A nanobody against a helical site on a bacterial GTP-binding protein

A phenylalanine stands on the helical surface of the target, a GTP-binding protein from Gammaproteobacteria, with leucines nearby and a run of acidic residues alongside. The binder is a nanobody, numbered sequentially along its chain. All structures and effects on binding described here are computed, not measured.

Target sequence: MPLTHHPLVQEFPEHKDKVHALKTSNNFFHHLMERYESIDKQIYRIESGEEPTSDDYVNRLGKERLQLKDELYQIILTAK

Starting nanobody: QVQLQESGGGLEQPGGSLRLSCATSGVISGIRAKGWYRQAPGKQRELVATFLTDDLTYYADFVEGRFTISRDNAKNTVYLQMNGLRPEDTAVYYCHAGKYANANAGGNNYWGQGTQVTVSS

Predicted complex (target, then binder):
Amino acid sequence: MPLTHHPLVQEFPEHKDKVHALKTSNNFFHHLMERYESIDKQIYRIESGEEPTSDDYVNRLGKERLQLKDELYQIILTAK
Amino acid sequence: QVQLQESGGGLEQPGGSLRLSCATSGVISGIRAKGWYRQAPGKQRELVATFLTDDLTYYADFVEGRFTISRDNAKNTVYLQMNGLRPEDTAVYYCHAGKYANANAGGNNYWGQGTQVTVSS
Repeated sequence: MPLTHHPLVQEFPEHKDKVHALKTSNNFFHHLMERYESIDKQIYRIESGEEPTSDDYVNRLGKERLQLKDELYQIILTAK
Repeated sequence: QVQLQESGGGLEQPGGSLRLSCATSGVISGIRAKGWYRQAPGKQRELVATFLTDDLTYYADFVEGRFTISRDNAKNTVYLQMNGLRPEDTAVYYCHAGKYANANAGGNNYWGQGTQVTVSS
């Protein structure tokens, strides 16, 4: 797999309008989205070699990214 | 199977402090979020502060830096340190545990019985 960022809007392209709306209308969603993006950027730096770290630490970041993505998705599904 | 027991509520003066505790017992499979909601009379229950993951936290805007969430994993206990209390903080405070921090997002949610916090006007 090529090294890539995983921006939230690219992970849920069918929901891009909801993602945009929620970012401005839901402070909880906005906070989670910002934490997701921050972790994603950090994983990218680690995997590109810019930020040396242990395998255990990067694996924990990956799990947190997935957990945040899952919660963000559930908010998207329940929004109206 | 999950049981939550809150303590630490009470009556305080404006500017005062309280520390809420929530002890968790039982099997905690699939629980990722642990935190605090509150419900004032005539209002909907609202998220106050929570752990989103083991290391990440969230605070509602109205907290304005006055509350701090913490935990002791050896005791399976989550705390809410409440400083600078205001009359508008008067509410029943509920401990929450669930798959998601947003209790409306689905999955199983577990609630304590609630502890009353009253801040005199």

That phenylalanine is the target's F28, and at the start it is touched by the binder's L47 in the framework, L52 and Y58 in CDR2, and A101 and N102 in CDR3. The target's acidic residues E64, D70 and E71 meet all three CDR loops between them. Each round makes one or more mutations in the current lead, the best design so far. Mutated residues always belong to the binder, and the residues they touch to the target.

Round 1 makes Y100->R in CDR3, where the tyrosine hydrogen-bonds to D70 and lies against D70, E71 and Q74. Binding-wise, the variant is predicted to be improved, and it becomes the current lead. The arginine keeps those neighbors and forms a salt bridge with D70. A positive charge plausibly suits this acidic patch, although contacts also shift elsewhere, with the binder's L52 and A101 leaving the target's F28.

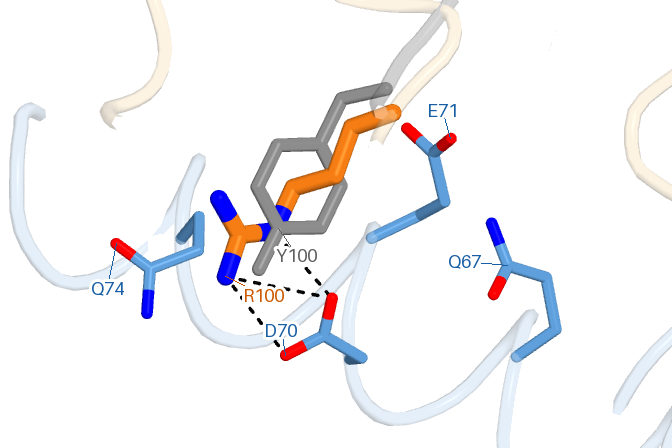
Y100->R beside the target's D70, E71 and Q74, with the old side chain gray, the new one orange and target residues blue. Dashes in these pictures mark polar contacts in a single prediction; the text goes by what most predictions agree on, which may be fewer bonds.

Round 2 makes Y58->F in CDR2, removing the hydroxyl from a ring that rests on F28, H31 and L32. The prediction is a worse binder, and the mutation is set aside. The phenylalanine still meets F28 and H31 but loses L32. Slightly poorer packing in this setting may be responsible, since the hydroxyl had no hydrogen bond to the target to lose.

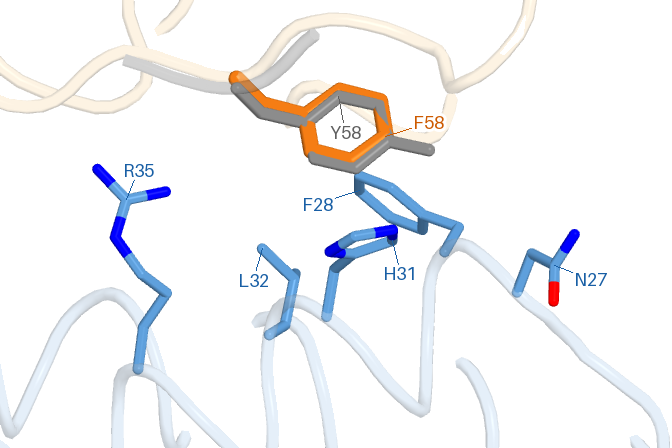
Y58->F with the target's F28, H31 and L32.

Round 3 makes L52->V in CDR2, where the leucine touches L32 and E71. What this does to predicted binding is improve it, and V52 joins R100 in the current lead. The valine trades E71 for F28 and keeps L32, while the binder's T53 gains a hydrogen bond to the target's E64. The shorter side chain probably fits the hydrophobic patch more neatly and lets the loop settle.

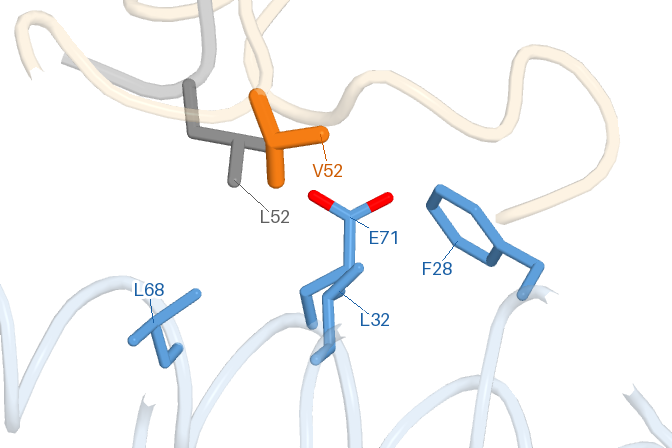
L52->V among the target's F28, L32, L68 and E71.

Round 4 makes Y58->R, replacing a ring that now lies against N27, F28 and H31. The variant shows greatly reduced binding in the calculations and is dropped. It has no reliable modelled position on the target, so new contacts cannot be read. A flexible, charged side chain is probably a poor substitute for a flat ring against F28 and H31.

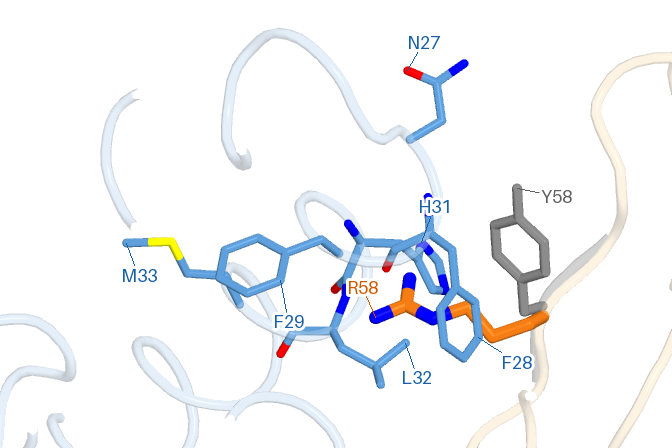
Y58->R, laid onto the earlier design's pose, near the target's N27, F28 and H31.

Round 5 combines V52->L, T53->Y and R100->F. The valine touches F28 and L32, the threonine hydrogen-bonds to E64 and fits against Q67 and L68, and the arginine pairs with D70. Calculations indicate that the set disfavors complex formation, and the lead stands. L52 keeps the valine's partners, Y53 reaches K63 but loses the E64 bond, and F100 covers D70, E71 and Q74 without a polar link. Either lost polar interaction could matter, as could undoing round 3.

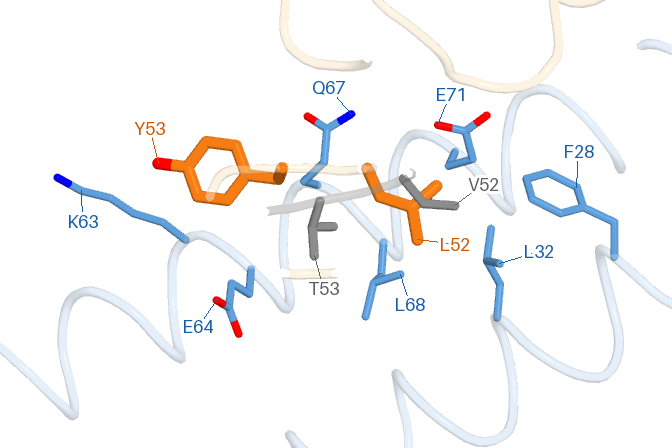
V52->L and T53->Y with the target's F28, L32, K63, E64 and Q67.

Round 6 makes N102->H in CDR3, where the asparagine hydrogen-bonds to E71 through its backbone. Predicted binding is essentially unchanged, and the lead keeps its asparagine. The histidine touches F28 and gives up the backbone bond. Elsewhere the binder's R100 gains a salt bridge to the target's E71 while the binder's R32 loses its bridge to D70, so gains and losses may cancel.

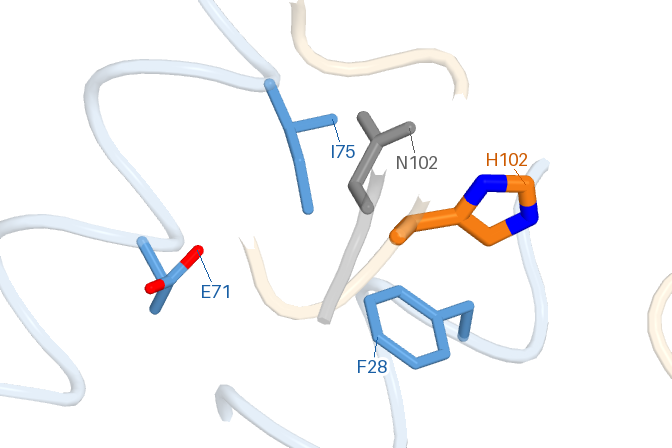
N102->H near the target's F28, E71 and I75.

Round 7 makes R100->G, A101->L and N102->A. The arginine pairs with D70, the alanine touches F28, and the backbones at 101 and 102 both hydrogen-bond to E71. The result is a far worse predicted binder, which is discarded. No dependable arrangement of the complex emerges. Stripping the side chain from 100 and enlarging 101 could each unseat CDR3, but their effects cannot be separated here.

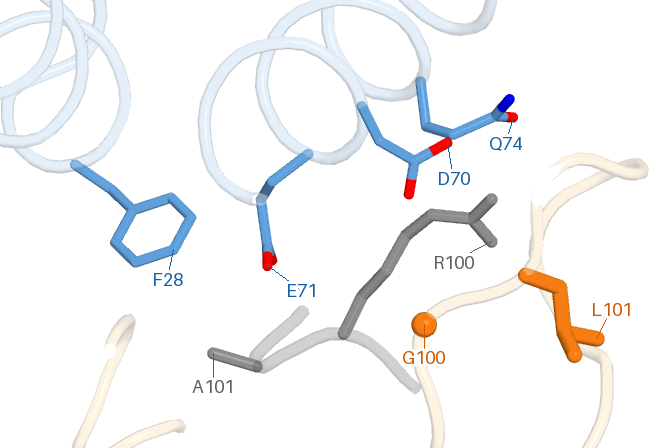
R100->G and A101->L, laid onto the earlier design's pose, with the target's F28, D70, E71 and Q74.

Round 8 makes R32->D, T53->W and A101->G. The binder's R32, in CDR1, touches Q67 and forms a salt bridge with D70, while T53 bonds to E64 and A101 sits against F28. Together they sharply reduce predicted binding, and none is kept. The nanobody's placement becomes uncertain. An aspartate could repel D70, a tryptophan could crowd the threonine's space, and a glycine removes the methyl group that met F28.

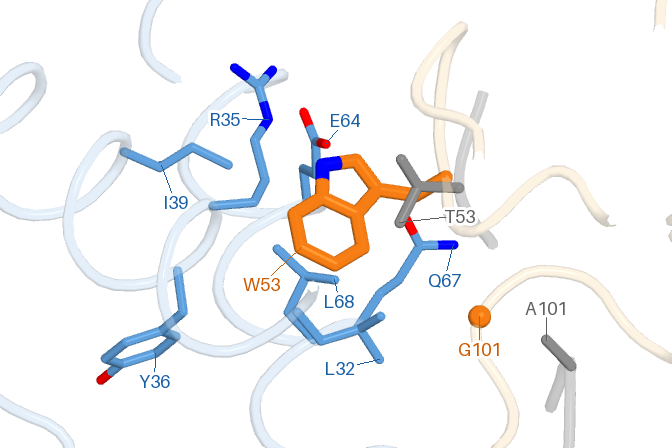
T53->W and A101->G, laid onto the earlier design's pose, with target residues including E64, Q67 and L68.

Round 9 makes T53->S, taking a methyl group from the residue that bonds to E64 and nestles against Q67 and L68. The variant shows reduced binding in the model, so threonine stays. Serine only grazes E64 and Q67, and makes no hydrogen bond despite keeping a hydroxyl. The methyl group probably both supplies packing and holds the hydroxyl toward E64.

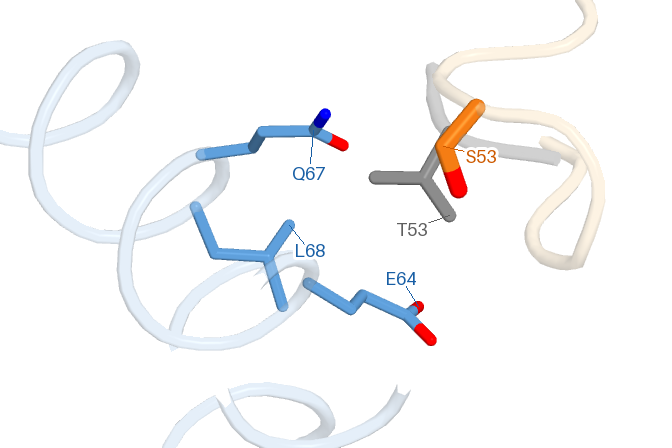
T53->S beside the target's E64, Q67 and L68.

Round 10 makes A101->N, at the alanine that touches F28 and bonds to E71 through its backbone. Calculations indicate that this strongly disfavors complex formation, and the lead is retained. The variant cannot be placed on the target with confidence. The likely reason is that a larger, polar side chain does not fit beside F28 while the backbone stays within reach of E71.

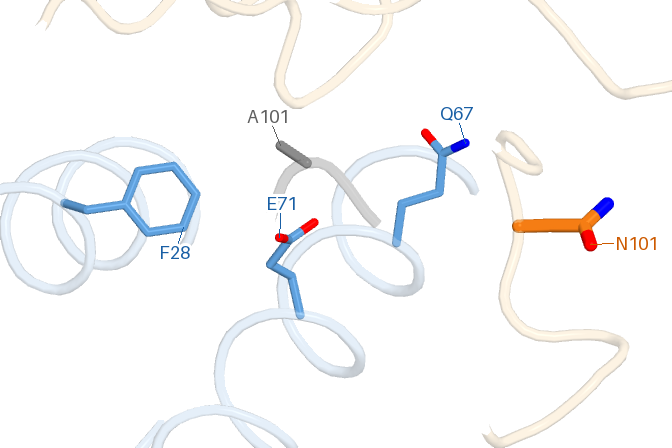
A101->N, laid onto the earlier design's pose, with the target's F28, Q67 and E71.

Round 11 makes V52->S, L56->G and Y58->N, all in CDR2. V52 touches F28 and L32, L56 lies along H31, L32 and R35, and Y58 covers N27, F28 and H31. In terms of predicted binding, the variant is severely impaired and goes no further. No well-defined complex is found. The mutations together remove much of the loop's nonpolar surface, which probably leaves too little to cover F28 and L32.

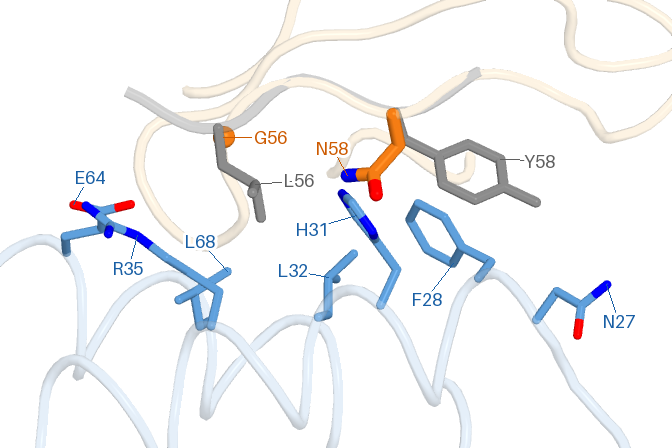
L56->G and Y58->N, laid onto the earlier design's pose, with the target's F28, H31, L32 and R35.

Round 12 makes T53->A, R100->H and G106->N. T53 bonds to E64, R100 pairs with D70, and G106 in CDR3 has no lasting contact with the target. The prediction is a much worse binder, and the lead is unchanged. A53 retains only Q67, H100 exchanges the D70 salt bridge for a hydrogen bond to E71, and N106 merely brushes Q74. The losses at 53 echo round 9, though any of the mutations may contribute to the large drop.

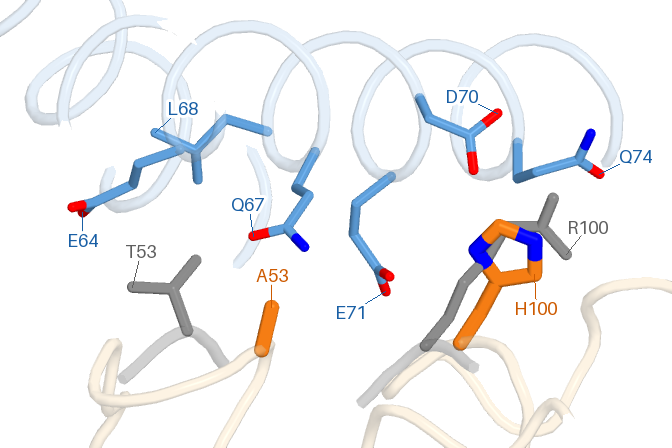
R100->H and T53->A with the target's E64, Q67, D70, E71 and Q74.

Round 13 makes T53->Y, D55->Q and N102->Y. T53 bonds to E64, D55 in CDR2 sits close to that same residue's like charge, and the N102 backbone bonds to E71. The effect on predicted binding is to reduce it, so the set is not adopted. Y53 leaves E64 and bonds to E71, Q55 scarcely reaches E64, and Y102 rests on F28 and I75 without the backbone bond. The binder's V52 and L56 both lose the target's L32. Any relief of repulsion at 55 seems to be outweighed by these losses.

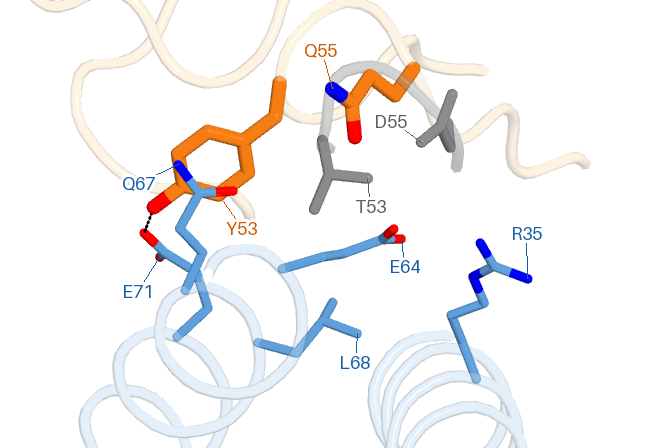
T53->Y and D55->Q near the target's E64, Q67, L68 and E71.

Round 14 makes V52->P, Y58->G and G106->N. The valine and tyrosine both touch F28, along with L32 and H31 respectively, while the glycine has no steady partner. The variant shows far weaker computed binding and is dropped. Its position on the target is unresolved. Losing the ring at 58 is a plausible cause, and proline may also distort CDR2.

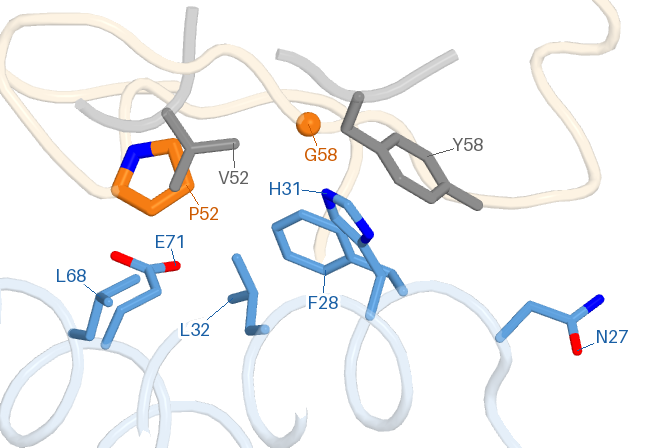
V52->P and Y58->G, laid onto the earlier design's pose, with the target's F28, H31 and L32.

Round 15 makes Y58->F, R100->Y and N102->H. Y58 covers N27, F28 and H31, R100 pairs with D70, and N102 bonds to E71 through its backbone. Calculations indicate that the combination favors complex formation, and it becomes the current lead. F58 keeps the tyrosine's partners, and the restored Y100 hydrogen-bonds to D70. H102 keeps the backbone bond, adds a side-chain bond to E71 and packs against I75, while the binder's V52 backbone gains a bond to Q67.

The richer contacts at 102 are a tempting explanation, but no mutation can take the credit alone. In earlier settings, F58 was predicted to be worse than tyrosine, Y100 worse than arginine, and H102 no different from asparagine. Their value evidently depends on their neighbors.

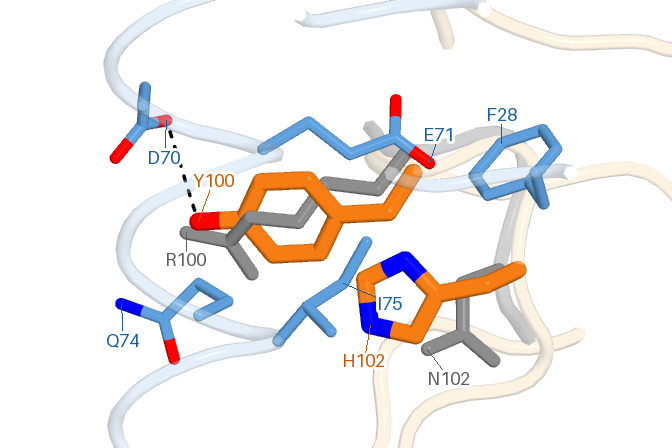
R100->Y and N102->H with the target's D70, E71, Q74 and I75.

Round 16 makes A101->R, where the alanine still touches F28 and bonds to E71 through its backbone. Binding-wise, the variant is predicted to be greatly impaired, and alanine stays. The model gives no trustworthy complex. Although arginine could in principle pair with E71, there is probably no room for it here, in keeping with round 10.

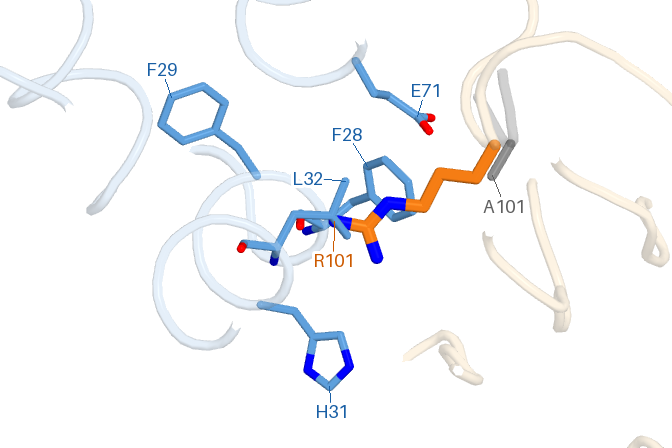
A101->R, laid onto the earlier design's pose, near the target's F28, L32 and E71.

The best design overall is the one from round 15, which differs from the start by L52->V, Y58->F and N102->H. It is predicted to bind far better than the starting nanobody, and its modelled interface is moderately confident.

Final nanobody: QVQLQESGGGLEQPGGSLRLSCATSGVISGIRAKGWYRQAPGKQRELVATFVTDDLTFYADFVEGRFTISRDNAKNTVYLQMNGLRPEDTAVYYCHAGKYAHANAGGNNYWGQGTQVTVSS

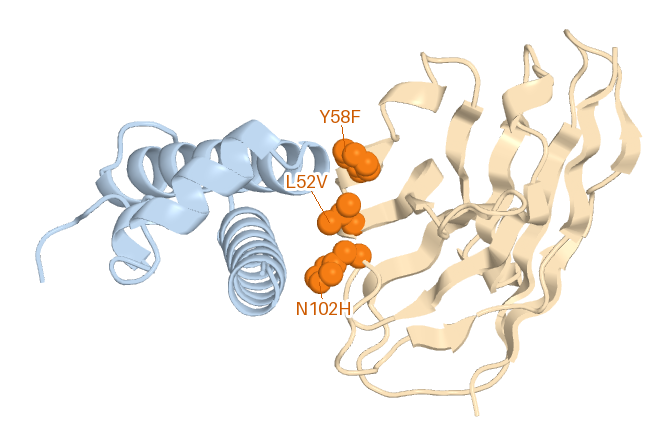
The whole final complex, with the target pale blue, the binder pale orange and the side chains that differ from the start as orange spheres.

The predictions favor a binder that covers the target's F28, H31 and L32 with closely fitted nonpolar side chains: valine at 52, leucine at 56 and an aromatic ring at 58, supported by the framework's L47. They favor alanine at 101, small enough to sit by F28 while its backbone bonds to E71. Along the acidic stretch they favor well-placed polar partners: threonine at 53 for E64, arginine at 32 and tyrosine or arginine at 100 for D70, and, alongside F58 and Y100, histidine at 102 for E71 and I75. The evidence for the binder's R32, L47 and L56 rests mainly on contacts, since none was mutated alone.

The predictions argue against enlarging 101, replacing the threonine at 53, or stripping nonpolar surface from CDR2. They also argue against adding positive charge simply because the site is acidic, since arginine is predicted to help at 100 in one setting but to be very costly at 58 and 101.